Student: The target is the catalytic chain of a eukaryotic ferredoxin-thioredoxin reductase: MDLKNTKKVAQKNKLEKGTRIKEMHNFAELYAKKTNTFFCLDPSITSVIISGLADYKERYELPLCPCRNFRSERVEIELNFWICPCVAMRERKECHCKLFVRPEDPDASQTQKIPLSTVYHNLIYNLYT

The starting nanobody is: EVQLLESGGGEVQPGGSLRLSCAASGYSLRLNAMSWYRQAPGKQREWVSVIKAMGDTYYAESVKGRFTISRDNAKNTLYLQMSSLRAEDTAVYYCAKYRGFLYKEDAEDVDYWGQGTLVTVKP

A model of the two together, with the target as the first chain:
Amino acid sequence: MDLKNTKKVAQKNKLEKGTRIKEMHNFAELYAKKTNTFFCLDPSITSVIISGLADYKERYELPLCPCRNFRSERVEIELNFWICPCVAMRERKECHCKLFVRPEDPDASQTQKIPLSTVYHNLIYNLYT
Amino acid sequence: EVQLLESGGGEVQPGGSLRLSCAASGYSLRLNAMSWYRQAPGKQREWVSVIKAMGDTYYAESVKGRFTISRDNAKNTLYLQMSSLRAEDTAVYYCAKYRGFLYKEDAEDVDYWGQGTLVTVKP
Repeated sequence: MDLKNTKKVAQKNKLEKGTRIKEMHNFAELYAKKTNTFFCLDPSITSVIISGLADYKERYELPLCPCRNFRSERVEIELNFWICPCVAMRERKECHCKLFVRPEDPDASQTQKIPLSTVYHNLIYNLYT
Repeated sequence: EVQLLESGGGEVQPGGSLRLSCAASGYSLRLNAMSWYRQAPGKQREWVSVIKAMGDTYYAESVKGRFTISRDNAKNTLYLQMSSLRAEDTAVYYCAKYRGFLYKEDAEDVDYWGQGTLVTVKP
């Protein structure tokens, strides 16, 4: 196996994942503002959920809820119940992942923004020691 | 380096209980999906249970109601509390860390495995 080709594939995959993270980050900030909801007090949770949405979007083209367990993701995509923002979030502002938190919830921060640098920093604990 | 070390296996009578531990090092298990798998002699490895980033838990139908997965983030340790044990639960039990947020029961997304701990339920 050619080590240069292996490194090029790994670099391409990292770049594509980074693009999906930026997309989900932008979506999260815009949607929190639109719905007057806030990010969680623990920004590590916000960061991990953004990464989980990016993982699902990369694999399945749509950002399924990272906190749900799906036996068939293709079936859940057709049902359009758990594509973020899920039906519970769209209709009742209920996000089990705590990505979007109602302002009266004790887990709510005071912010609808999270720097991308903070997102990447918090994800290090999921990818590296 | 990431290491997963299982312990707590042993021999138990039917109906008995055991608690398995999986001590993780080299990463924080907080906000990581982790599972228990098991492999009985002569059989394929099967998924037992998962705990996801936000603490939600899911179980194989064969163990639902009898097994409880949990974690202690301060000790960086994953647990499997097993009760009402049956002869069919005899297996080597493995903890597993997934590389990302996705998981599949067929272990496609597993990044690291423990060495395993043997649970034997006597007839």

How does it sit?

Tutor: Every structure and outcome here is computed, and nothing about binding comes from measurement. Numbering is sequential along each chain, not by an antibody scheme.

In CDR1, R30 pairs with target D42, and L31 lies against a helix. In CDR2, K52, M54, D56 and Y58 meet the target loops around C67 and H96. In CDR3, F101 and L102 lie farther along the helical surface, while K104, E105 and D109 form salt bridges with target E73, R71 and R59, respectively.

Student: The first step combines Y58L and G100N. Binder Y58 rests on target N69, and G100 grazes target D55. What happens?

Tutor: The predicted effect is negative. L58 still meets target N69 and N100 presses on target D55, but binder L31 and M54 both lose target I45. Removing the ring or crowding the glycine site may shift the pose; the two cannot be separated here.

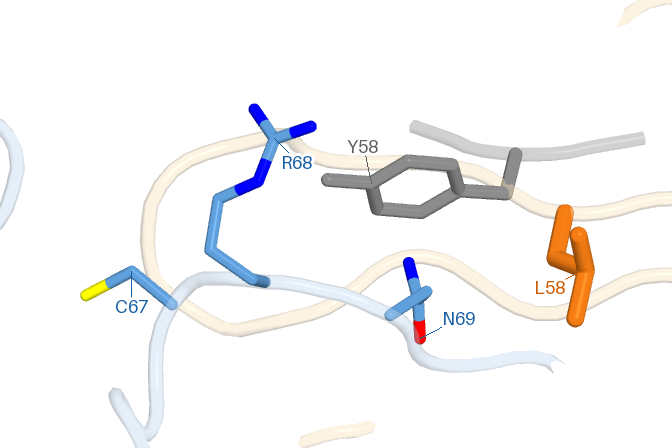
Y58L near target C67, R68 and N69, with the old side chain gray, the new one orange and target residues blue. Each close-up shows one of several predicted models, with close polar atoms joined by dashes; the discussion ignores those that don't recur across predictions.

Student: What about K52D with Y58V? Binder K52 hydrogen-bonds to the backbone of target P66 and R68, and Y58 touches target N69.

Tutor: That scores far below the start, and no reliable pose emerges. Lysine can donate hydrogen bonds to backbone carbonyls, whereas the shorter, negative aspartate cannot. That is a plausible cause, though Y58V may contribute.

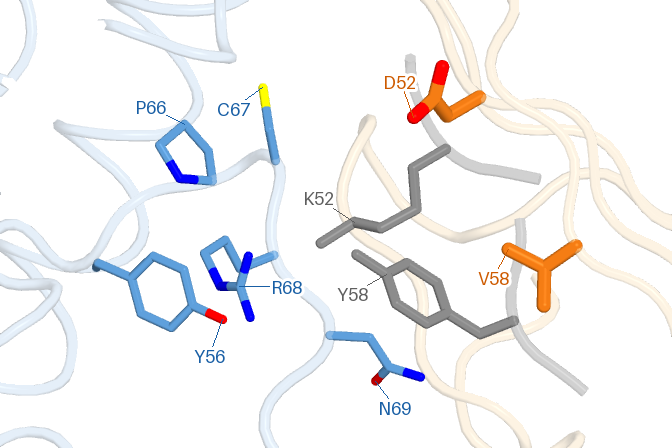
K52D and Y58V, with target Y56 and P66 through N69.

Student: And L102N with K104A? Binder L102 lies against target D55, Y56 and R59, while K104 pairs with target E73.

Tutor: The pair is predicted to be severely damaging, and the binder's placement becomes uncertain. A hydrophobic side chain and a salt-bridge partner disappear together, so either could be responsible.

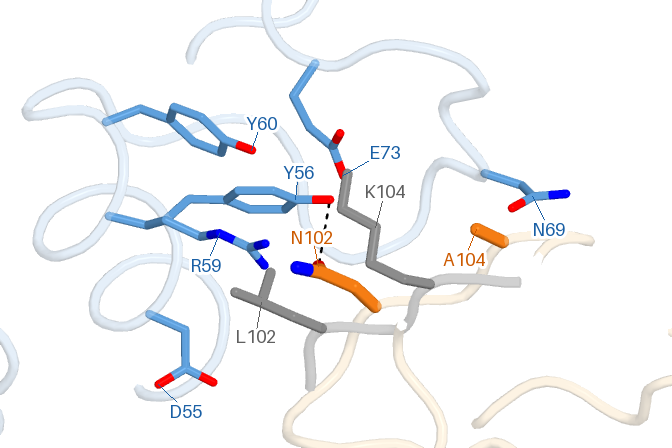
L102N and K104A, with target D55, Y56, R59 and E73.

Student: Next is A53I, where the binder's alanine only brushes target V48.

Tutor: It is predicted to be beneficial and is carried forward in the best design so far. I53 reaches target I49 and C67, probably filling nonpolar space that a methyl group leaves empty.

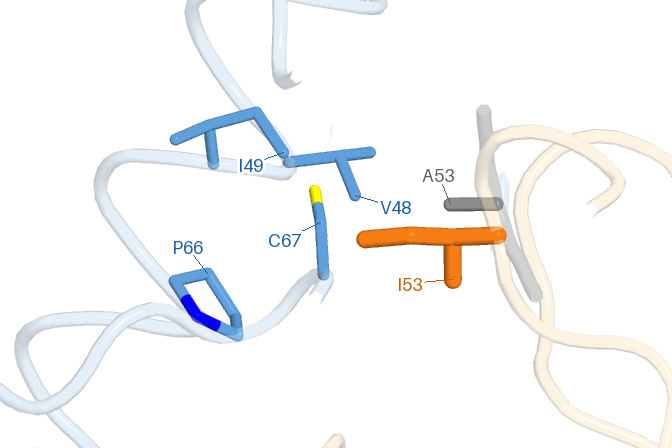
A53I among target V48, I49, P66 and C67.

Student: Binder R99 has no lasting contact with the target. How does R99Q fare?

Tutor: It scores far below the best design so far. Q99 makes no stable contact either, and binder L31 loses target I45. The contacts do not explain so large a drop; perhaps arginine supports the shape of CDR3.

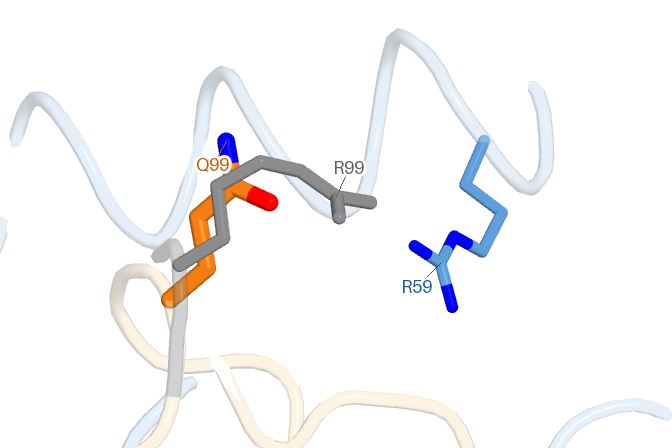
R99Q, shown with target R59.

Student: What does L102K do to the leucine lying on target D55, Y56 and R59?

Tutor: The predicted effect is strongly negative. K102 finds no steady partner, and binder F101 shifts, losing its backbone hydrogen bond to target D55. The site seems to prefer a nonpolar side chain, and target R59 may repel the added positive charge.

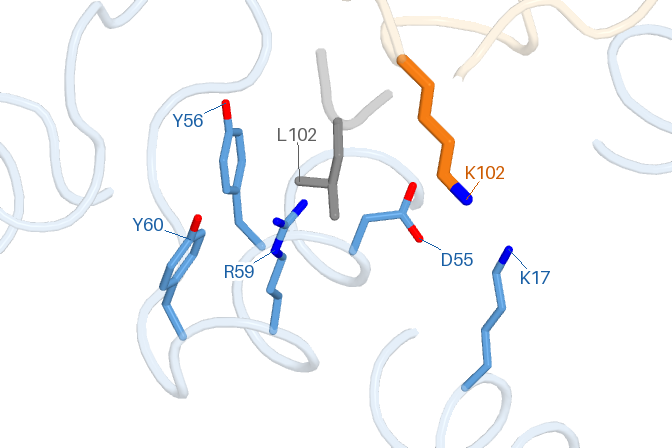
L102K, with target D55, Y56, R59 and Y60.

Student: Now take A33N with D56H. Binder A33 has no regular partner, while D56 touches and hydrogen-bonds to target H96.

Tutor: Together they are predicted to be advantageous, so both join A53I. N33 just reaches target P66, and H56 trades the hydrogen bond for light contact with target C67, R68 and H96. These contacts offer no clear explanation, and neither mutation can take sole credit.

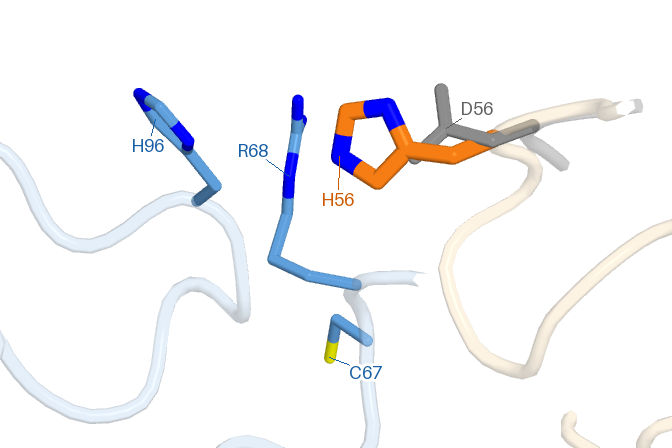
D56H beside target C67, R68 and H96.

Student: Binder F101 now covers target V48, S51, G52 and L123, with its backbone bonded to target D55. What about F101Q?

Tutor: It is predicted to be neutral, and phenylalanine stays. Q101 keeps target V48, G52 and the backbone bond, and adds a hydrogen bond to target S51. That may offset losing target L123, along with binder L102's contact with target R59.

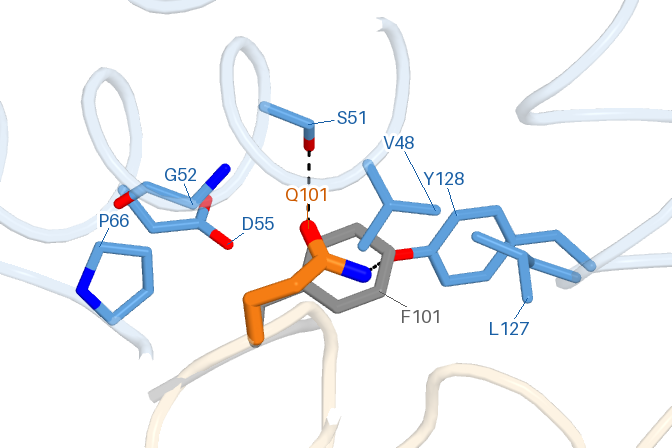
F101Q, with target V48, S51, G52 and D55.

Student: And L31F? The binder's leucine sits on target S44, I45 and V48.

Tutor: The variant is inferior by the score. F31 keeps those partners and adds target N126, so more contact need not mean a better fit. Leucine's shape may suit this helix better than a broad ring does.

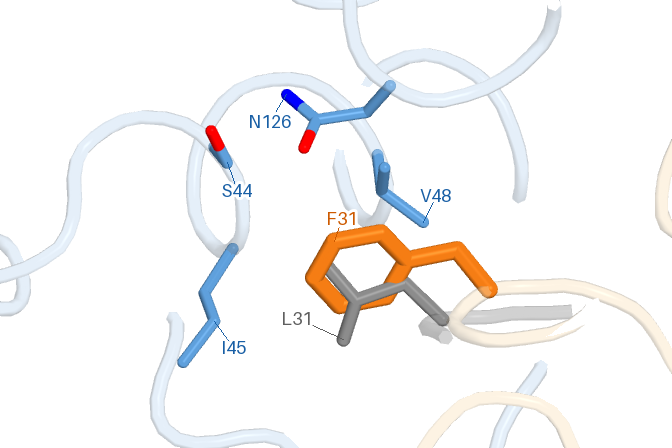
L31F against target S44, I45, V48 and N126.

Student: Binder Y103 leans on target N69. What follows from Y103L?

Tutor: It is predicted to be highly deleterious. L103 hardly reaches target N69, binder F101 loses target S51 and L123, and binder K104 comes near the like-charged target R59. The tyrosine may help hold CDR3 in position.

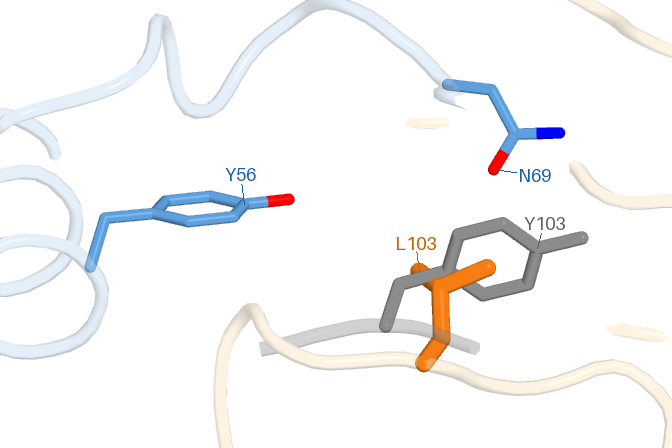
Y103L near target Y56 and N69.

Student: How about D109P, at the aspartate that pairs with target R59?

Tutor: It scores far below the best design so far. P109 has no stable target contact, and binder F101 loses some packing and its backbone bond to target D55, although new hydrogen bonds appear elsewhere. Both the missing salt bridge and proline's constrained backbone could matter.

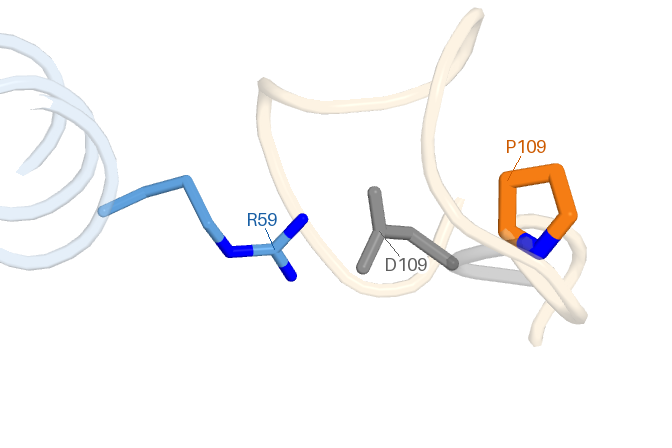
D109P beside target R59.

Student: Binder M54 nestles among target I45, C67, C97 and K98. What does M54Y give?

Tutor: A large negative predicted effect. Y54 keeps both cysteines and hydrogen-bonds to the backbone of target C97, but loses target I45 and K98. Flexible methionine probably fits between helix and loop in a way that a rigid ring cannot.

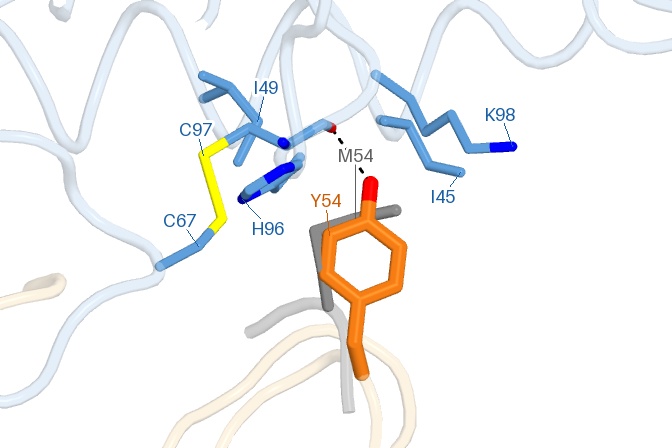
M54Y among target I45, C67, C97 and K98.

Student: What about N33V, where the binder's asparagine grazes target P66?

Tutor: It is predicted to be tolerated, with essentially no change, so N33 remains. V33 has no persistent target contact, while binder K52 gains a hydrogen bond to target Y56. The asparagine's amide therefore seems dispensable.

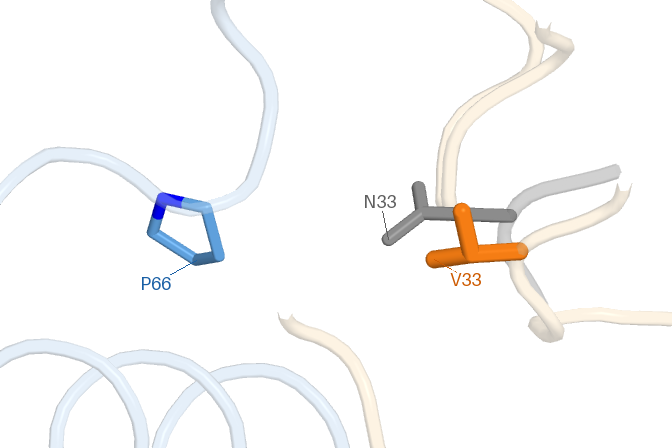
N33V, shown with target P66.

Student: Binder Y27 lightly touches target L127 and T129. How does Y27I compare?

Tutor: It scores below the best design so far. I27 skims target N126 and T129, and binder L31 gains target N126. A ring may suit this edge near target L127 better, though such faint contacts are thin evidence.

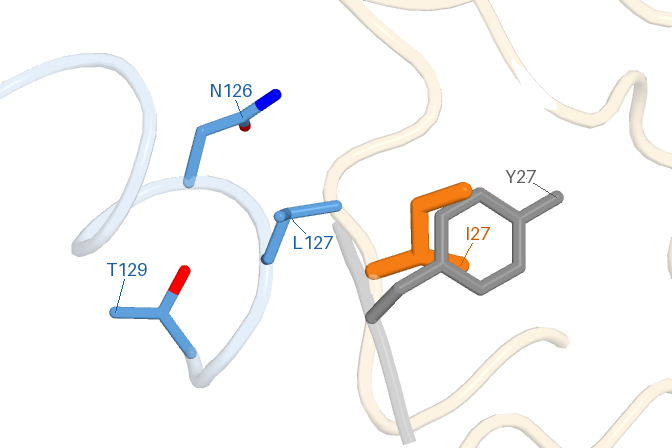
Y27I near target N126, L127 and T129.

Student: The next step pairs H56L with G100H. Binder H56 brushes target C67, R68 and H96, and G100 brushes target D55.

Tutor: The combination is predicted to be very damaging, even though L56 settles against target R68 and H100 against target D55. Both steps that replace binder G100 lose ground, suggesting that CDR3 needs glycine's small size or flexibility, but neither isolates that mutation.

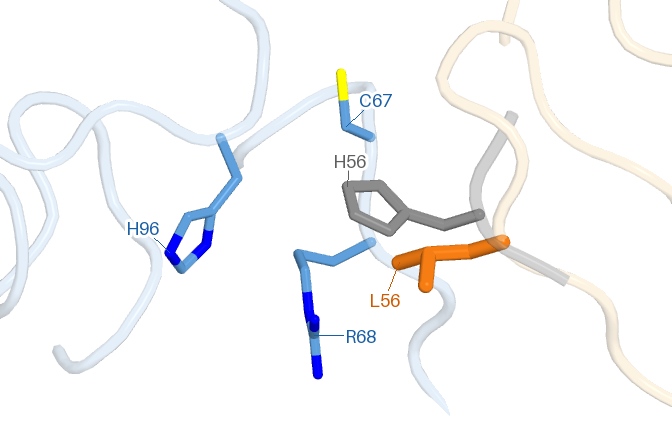
H56L beside target C67, R68 and H96.

Student: And N32I with H56D? Binder N32 has no consistent target partner, and H56 has those same light contacts.

Tutor: This variant is superior by the score, and both mutations are kept. The restored D56 regains its packing and hydrogen bond with target H96. I32 makes no steady target contact, so any contribution from it may come through the shape of CDR1. Their shares cannot be separated.

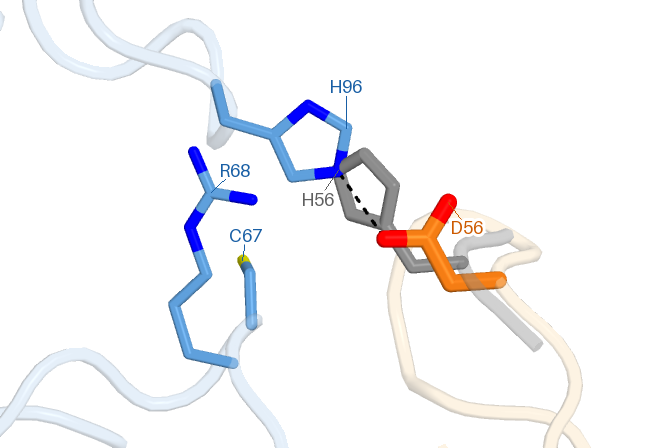
H56D beside target C67, R68 and H96.

Student: Binder Y27 now rests on target L127. What does Y27F do?

Tutor: The predicted effect is neutral, and tyrosine stays. F27 rests on target L127 too. Taken with Y27I, this suggests that the ring matters more than the hydroxyl.

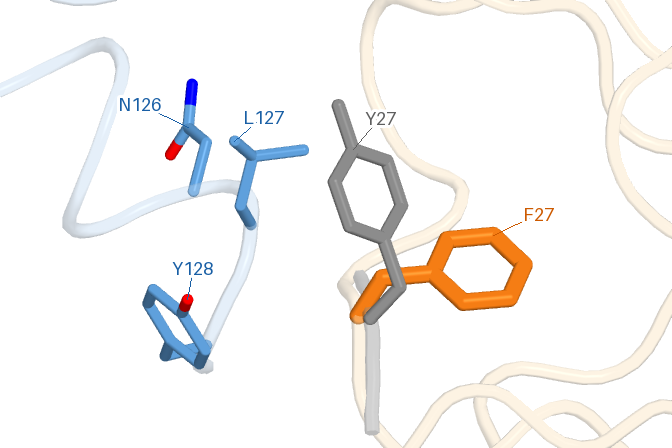
Y27F near target N126, L127 and Y128.

Student: Which design is best overall?

Tutor: The one carrying N32I, A33N and A53I, with position 56 back at aspartate: EVQLLESGGGEVQPGGSLRLSCAASGYSLRLINMSWYRQAPGKQREWVSVIKIMGDTYYAESVKGRFTISRDNAKNTLYLQMSSLRAEDTAVYYCAKYRGFLYKEDAEDVDYWGQGTLVTVKP

It scores far above the start, and its interface is predicted with confidence.

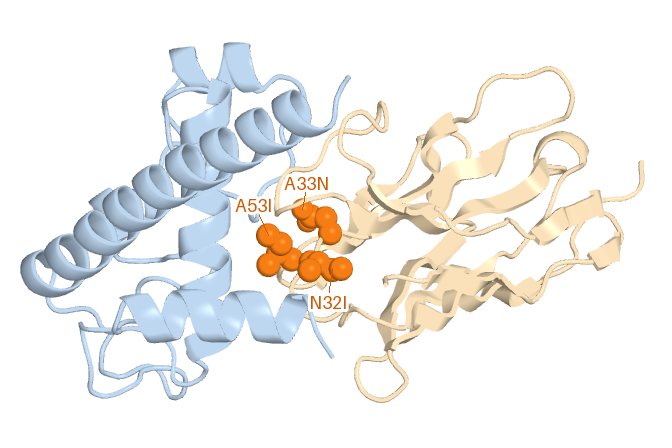
The final complex, with the target pale blue, the binder pale orange and the side chains changed by N32I, A33N and A53I as orange spheres.

Student: So what does this target want from a binder?

Tutor: The predictions favor nonpolar, nonaromatic side chains at the core: binder L31 and L102 on the helical surface, I53 against target V48 and P66, and flexible M54 between target I45 and the cysteines. Around these, they favor binder K52 donating hydrogen bonds to the target's loop backbone, D56 meeting target H96, and D109 pairing with target R59.

Rings are preferred at binder positions 27 and 103, and possibly 58. Position 101 accepts phenylalanine or glutamine, both of which keep the backbone bond to target D55. Binder I32 and N33 are favored as a pair, though valine also serves at 33. R99, and probably G100, are worth keeping despite little direct contact.

The predictions argue against the larger rings tried at binder positions 31 and 54, lysine at 102 and proline at 109, and less certainly against aspartate at 52 and asparagine at 102. They favor side chains that fit while preserving their neighbors' contacts, since an added contact alone often fails to improve the design.